The starting design was a 91-residue minibinder that sat edge to edge with a β-strand of its target, a DUF2007 domain-containing protein from Brevibacillus. All structures and binding outcomes here came from computer prediction rather than lab measurement.

Target sequence: MAAIIALFRDEQEAQQVIRQLVLESAIQSITFLHGHDHHAMPGHPDSSISDALHRQGFAAEQCASCMQALGDGRAAVLLECDDAADMLVALHSYGVRNYHMA

Starting binder: SYDTIIGALQANGIKAEIKKNEDGTIIITIEKEINGRKLSFRILFSFPDYEPHDEEPLEEFLKQVEEAGDIMGLSEEEKELVKKLVREFFN

Predicted complex (target, then binder):
Amino acid sequence: MAAIIALFRDEQEAQQVIRQLVLESAIQSITFLHGHDHHAMPGHPDSSISDALHRQGFAAEQCASCMQALGDGRAAVLLECDDAADMLVALHSYGVRNYHMA
Amino acid sequence: SYDTIIGALQANGIKAEIKKNEDGTIIITIEKEINGRKLSFRILFSFPDYEPHDEEPLEEFLKQVEEAGDIMGLSEEEKELVKKLVREFFN
């Protein structure tokens, strides 16, 4: 089981890519991450999502990158799959280059 | 009626669950077999000031359920059942 955070420009791009990945890849789990933090302070990440990502094995820097993307209004999706290499090939085929591997 | 909706979804081969964690996050999980494999689709919400009667969070949950249903190939009837489940959870 491998875990990848994929970061997208917006929700629409995420949905379009994920729809295709479901058809082409052996994905076990897809988790869309949504945070609403109108009062976020610099250096004070949303600990609820960050804690969940840390439990999946992501490093602090990877969690912070994800939280910053969410704070910027971007979309973040956690993908769990059996074969990371196949997932990365699929992500690259759709032009997705912004991701973290646990 | 939450349990009744769960049963109707299970009769259609769909496992659904809504859970509020101790840290305040809400996870909506929809599980269905696609192409002979079990796929778990989750929507994780982290709203620090969420209140149970707020309309804005409910509308966002329903929007995300519609989109998840489209990705998973749920029928309109199945999507409506999941939306009813969401409404029952926040009632």
């Amino acid at each position: 089981m491998a875990a990848i955070i994929a970061l997208f420009r917006d929700e629409q791009e995420a949905q379009q890519v994920i729809r295709q990945l479901v058809l082409e890849s052996a994905i076990q789990s897809i988790t869309f991450l949504h945070g609403h933090d109108h009062h976020a302070m610099p250096g004070h990440p949303d600990s609820s999502i960050s804690d969940a990502l840390h439990r999946q094995g992501f490093a602090a820097e990877q969690c912070a990158s994800c939280m910053q993307a969410l704070g910027d209004g971007r979309a973040a999706v956690l993908l769990e799959c059996d074969d990371a290499a196949d997932m990365l090939v699929a992500l690259h085929s759709y032009g997705v280059r912004n991701y973290h591997m646990a | 009626s939450y349990d009744t909706i769960i049963g109707a979804l299970q009769a259609n081969g769909i496992k659904a669950e809504i859970k509020k964690n101790e840290d305040g996050t809400i996870i909506i999980t929809i599980e269905k077999e696609i192409n002979g494999r079990k796929l778990s689709f989750r929507i994780l919400f982290s709203f620090p000031d969420y209140e149970p009667h707020d309309e804005e969070p409910l509308e966002e949950f329903l929007k995300q359920v519609e989109e998840a249903g489209d990705i998973m190939g749920l029928s309109e009837e199945e999507k409506e059942l999941v939306k009813k489940l969401v409404r029952e959870f926040f009632n």

The binder's third strand and the following loop made backbone hydrogen bonds along the target from Gln28 to His36. Binder Leu39 and Phe41 covered a hydrophobic patch formed by target Val22, Ile27, Ile30 and Phe32, while the binder's second helix reached target Gln15, Ile18 and His34. Each new design was made from, and compared with, the best so far: the parent sequence.

The first change, L39A in the third strand, sent computed binding down. Leucine had nestled against target Val22, Ile27 and Ile30, whereas alanine only grazed Ile27 and Gln28. A lone methyl group was probably too small to cover the patch.

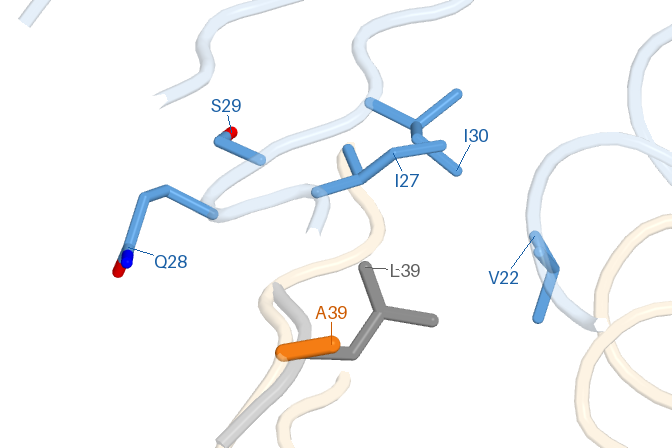
L39A, with the old side chain in gray, the new one in orange, and target residues including Val22, Ile27 and Ile30 in blue. Dashes in these pictures mark polar contacts in a single prediction; some don't hold up in repeat predictions, and the text doesn't count them.

Next door, S40T ranked higher and became the parent sequence. Threonine kept the backbone pairing with target Gln28 and Ile30 and still lay against Ser29, though a hydrogen bond to that serine disappeared. Elsewhere, binder Asp23 gained a hydrogen bond to target Ser48. These small shifts did not clearly explain the improvement.

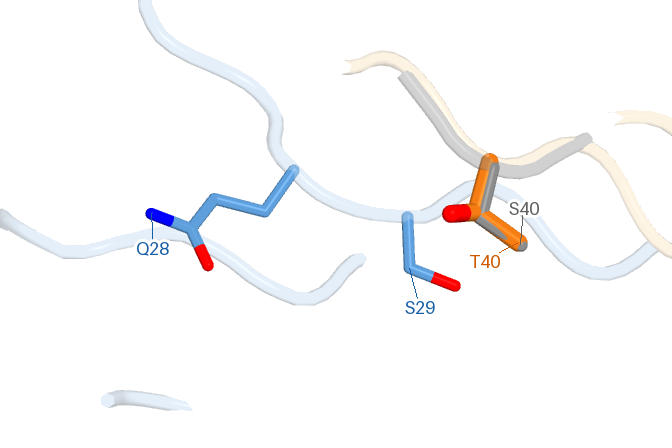
S40T beside target Gln28 and Ser29.

In the second helix, Q64H left computed binding about where it was. Histidine, like glutamine, rested on target His34 and hydrogen-bonded to it, so one polar side chain apparently stood in for the other. As with every tie, the parent sequence was retained.

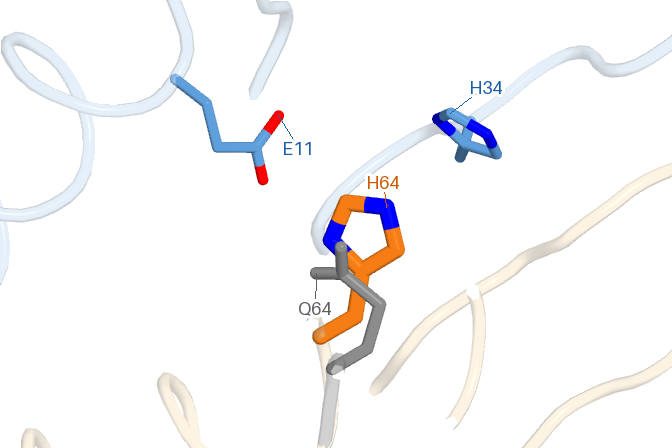
Q64H with target Glu11 and His34.

Farther along that helix, I71V also ranked about the same. Isoleucine had touched target Gln15, Ile18 and Phe32, and the shorter valine kept only Ile18. New hydrogen bonds from binder Arg37 to the target backbone may have offset the lost packing.

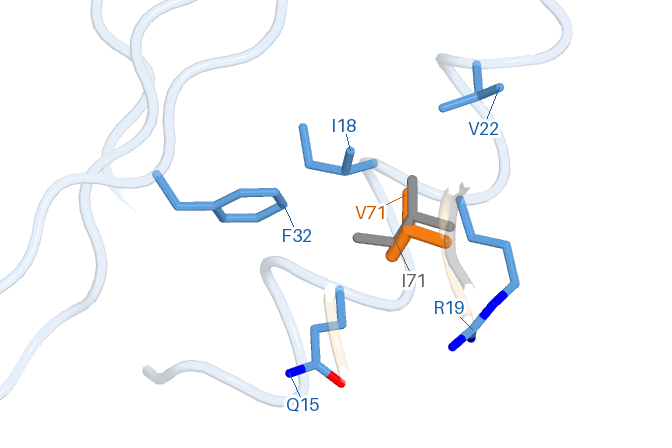
I71V facing target Gln15, Ile18 and Phe32.

A design combining L39K and F41K was predicted to bind far more weakly. It could not be placed reliably on the target, so there were no new contacts to read. The original side chains had covered target Val22, Ile27, Ile30 and Phe32, and burying charged lysines there would probably be costly, though neither change could be blamed alone.

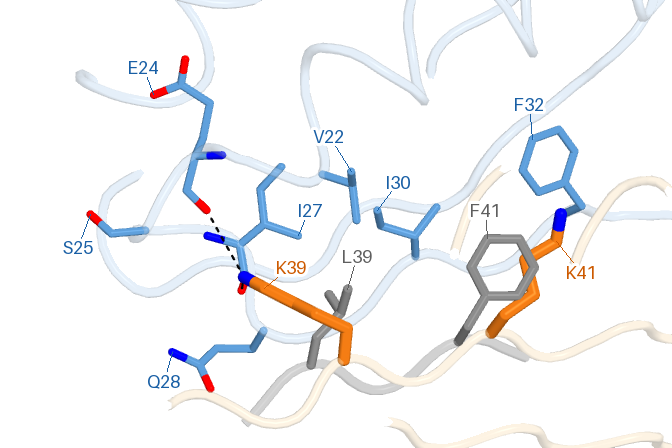
L39K and F41K with target residues including Val22, Ile27, Ile30 and Phe32.

With E67G, in the second helix, computed binding went up. The glutamate had hydrogen-bonded to target Gln15, but it also sat near the negative charge of target Glu11. Glycine merely brushed Gln15, so relief from repulsion may have outweighed the lost bond. Binder Ile71 also gained contact with target Arg19, and binder Arg37 bonded to the backbone of target Val22 and Ile27. The change was carried forward.

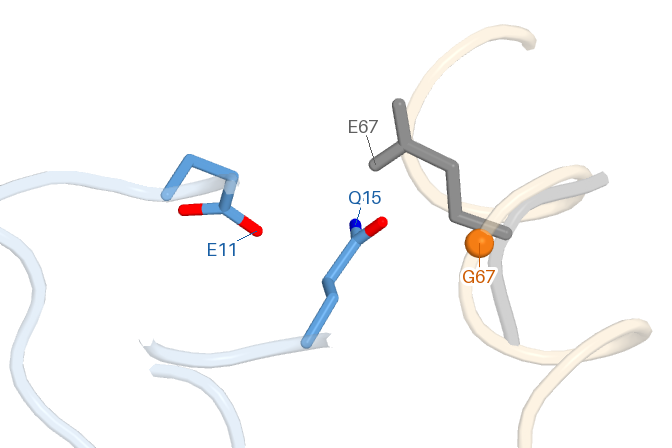
E67G near target Glu11 and Gln15.

Pairing E60K with Q64N in the same helix made no real difference to the ranking. Binder position 60 hardly reached target His34 with either charge, and asparagine preserved glutamine's hydrogen bond and packing against that histidine.

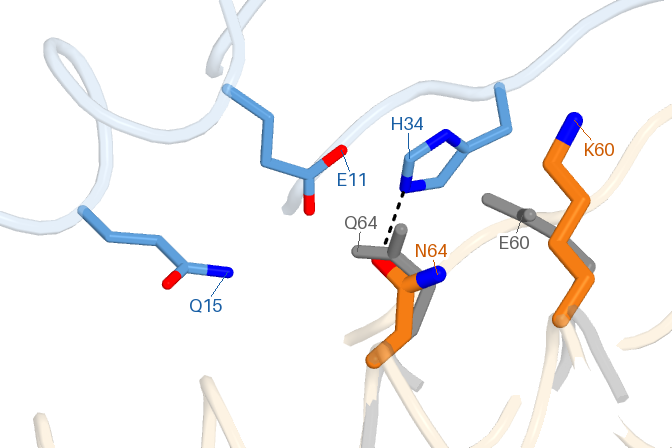
Q64N and E60K with target Glu11, Gln15 and His34.

Back on the third strand, F41L and F45H together were predicted to bind more tightly, and both entered the parent sequence. Leucine took over the contacts with target Ile30 and Phe32, and histidine lay against target His34 as phenylalanine had. Meanwhile, binder Arg37 traded its hydrogen bonds to the target backbone for a salt bridge with target Asp82. A better fit or that new bridge might have helped, but the credit could not be divided between the changes.

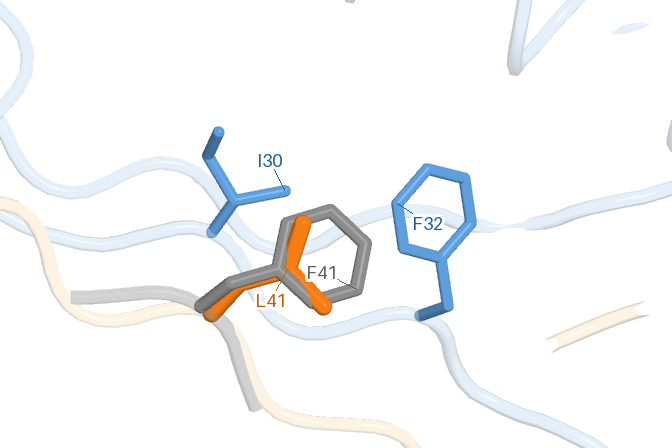
F41L against target Ile30 and Phe32.

D70E, in the second helix, ranked level with the parent sequence. Both acids only skimmed target Arg19, and the extra length produced no salt bridge.

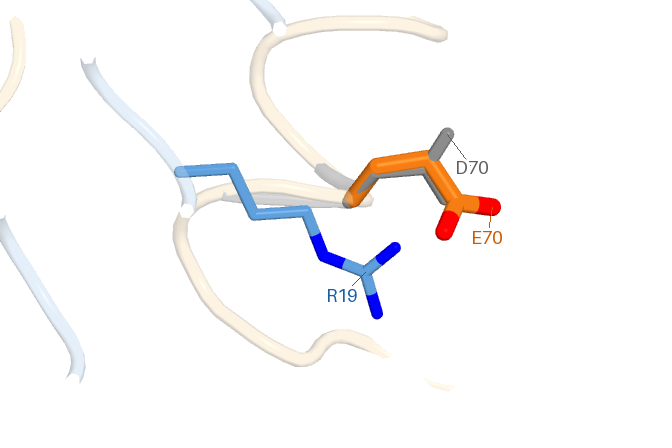
D70E near target Arg19.

Computed binding also held steady with R37K in the third strand. The salt bridge to target Asp82 vanished, and lysine made only glancing contact with target Ala26, suggesting that the bridge had contributed little.

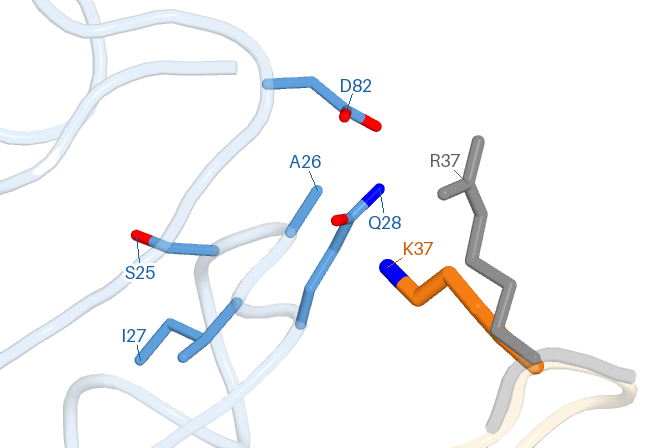
R37K with target residues including Ala26 and Asp82.

When R37K was combined with R42L, the design ranked far lower. Binder Arg42, in the middle of the strand, had paired with the backbone of target Ile30 and Phe32, hydrogen-bonded to Ser29 and lain across Thr31. Leucine kept only the Phe32 pairing and settled against target Leu33 and Ile49, while binder Lys37 met target Ile27. Since R37K alone had been harmless, R42L was the likely cause, perhaps because a greasy side chain favored different neighbors and pulled the strand out of position.

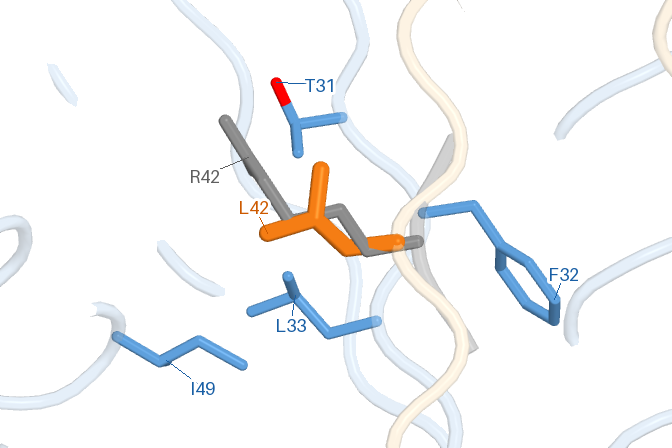
R42L near target Thr31, Phe32, Leu33 and Ile49, with the old binder overlaid on the new pose.

The neighboring strand changes L39V and T40N left the ranking essentially unchanged. Valine touched target Ile27, Gln28 and Ile30 only lightly, and asparagine maintained the backbone pairing with Gln28 and Ile30. Binder Ile34 picked up the contact with target Val22, which may have compensated for the smaller side chain.

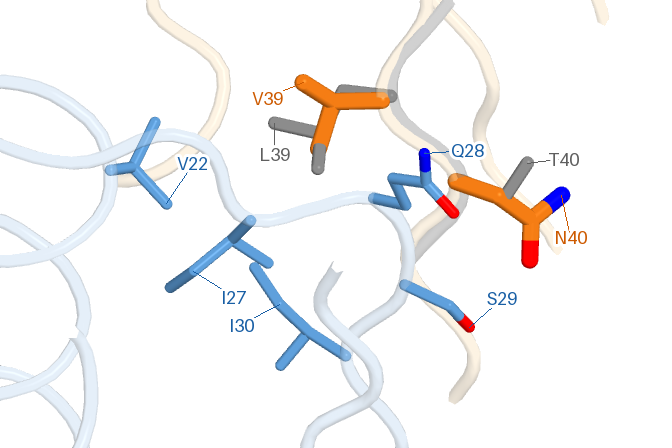
L39V and T40N beside target Val22 and Ile27 through Ile30.

K38Q with S46A was predicted to bind about as well as the parent sequence. Binder position 38, on the strand, stayed at the fringe of target Ile27 and Gln28. In the loop, alanine retained serine's backbone bond to target His34 and its contact with Ile49, neither of which required a hydroxyl group.

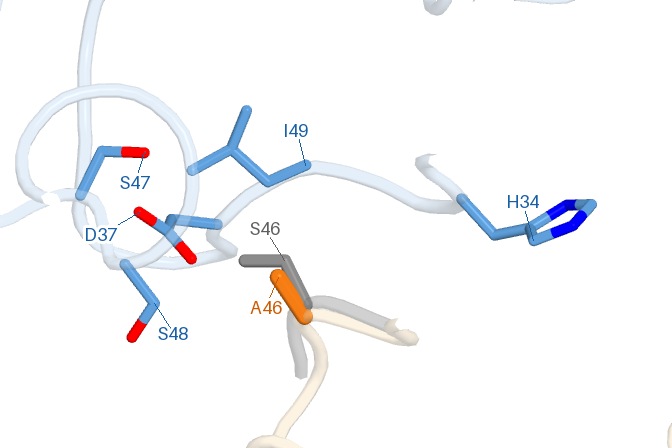
S46A with target residues including His34 and Ile49.

Computed binding went down with L39E. Glutamate gave up leucine's snug contacts, just brushing target Val22 and Ile27, and binder Thr40 lost its backbone pairing with target Gln28. Binder Leu44 also came away from target Ile49. A charge facing the hydrophobic patch seemed to loosen the surrounding strand.

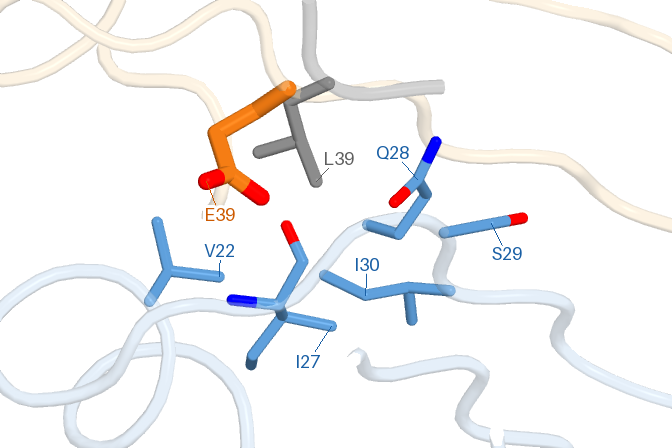
L39E facing target Val22, Ile27 and Ile30.

Q64R, in the second helix, ranked neither higher nor lower. In this parent sequence, glutamine simply leaned on target His34. Arginine kept that contact and added a hydrogen bond to it, plus a salt bridge to target Glu11. Such polar bonds compete with water, which may be why they brought no net gain.

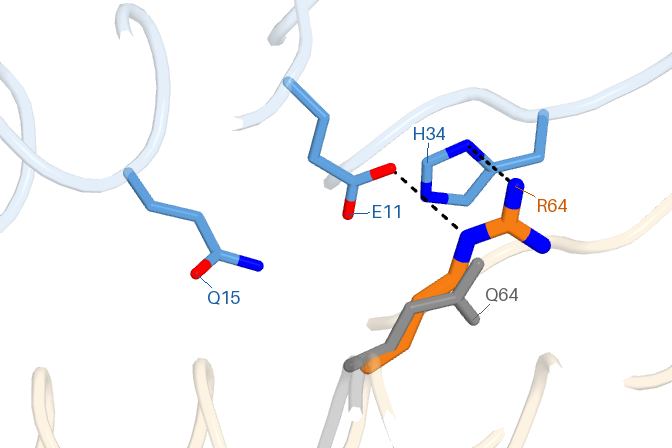
Q64R with target Glu11, Gln15 and His34.

Reversing a charge on the strand with R42E had little effect on computed binding. Glutamate preserved the backbone pairing with target Ile30 and Phe32 and stayed against Thr31, hydrogen-bonding to it instead of Ser29. Set beside the leucine result, this suggested that polarity mattered more here than positive charge.

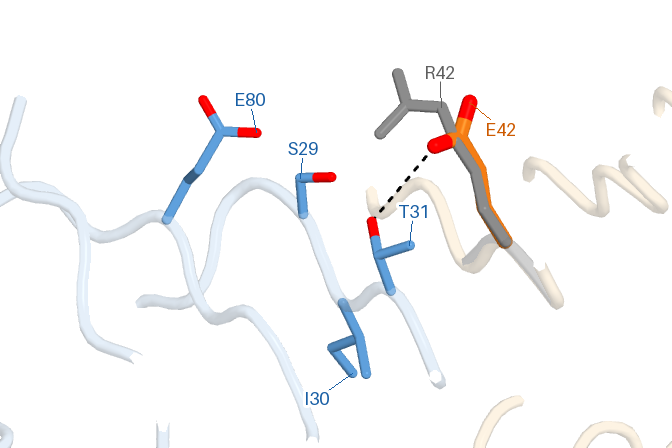
R42E with target Ser29, Ile30, Thr31 and Glu80.

The helix change D70L tied with the parent sequence. Leucine, like aspartate, scarcely reached target Arg19, so it probably had little surface to bury. A salt bridge appeared between binder Arg42 and target Glu80 without lifting the ranking.

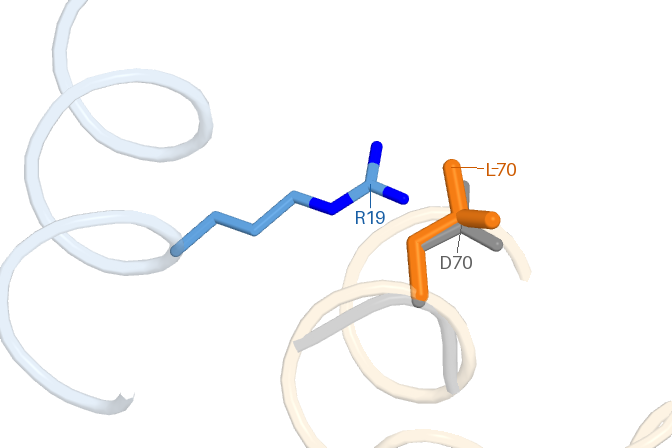
D70L near target Arg19.

P48A, in the loop after the third strand, ranked about the same too. Proline had grazed target His38 and alanine grazed His36, consistent with a position at the rim of the interface.

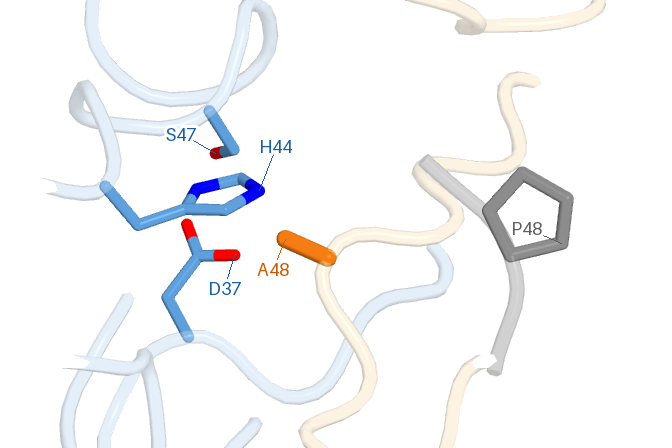
P48A near target Asp37, His44 and Ser47, with the old binder overlaid on the new pose.

The best design overall carried S40T, F41L, F45H and E67G. It ranked far higher than the starting design, and its interface was predicted with confidence.

Final binder: SYDTIIGALQANGIKAEIKKNEDGTIIITIEKEINGRKLTLRILHSFPDYEPHDEEPLEEFLKQVEGAGDIMGLSEEEKELVKKLVREFFN

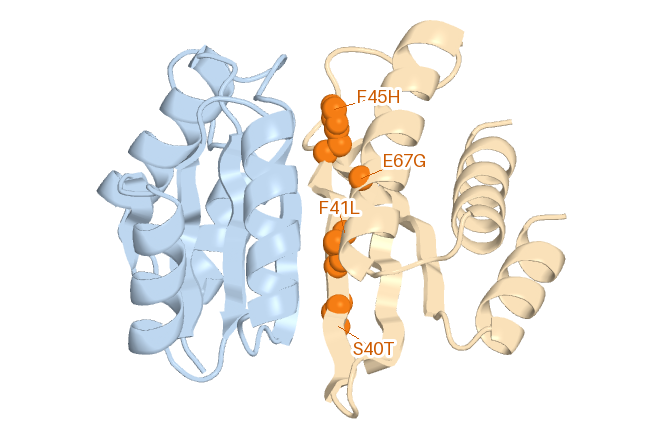
The final complex, with the target in pale blue, the binder in pale orange and the changed side chains as orange spheres.

For this target, the predictions favored a binder strand paired with target Gln28 through His34, using the backbone of binder positions 40, 42, 44 and 46. Along it, they favored hydrophobic side chains at 39 and 41, both leucine in the best design, over the patch of target Val22, Ile27, Ile30 and Phe32. Threonine was preferred to serine at binder position 40, position 42 accepted a polar side chain of either charge, and histidine at 45 did well in company with Leu41. Binder Leu44, never varied, covered target Leu33 and Ile49.

On the binder's helix, the predictions accepted various polar residues at 64 against target His34 and either isoleucine or valine at 71 against target Ile18, and they preferred glycine to glutamate at 67, near target Glu11. The things to avoid in the binder were that like-charge encounter, a tiny or charged side chain at 39, lysines together at 39 and 41, and probably leucine at 42.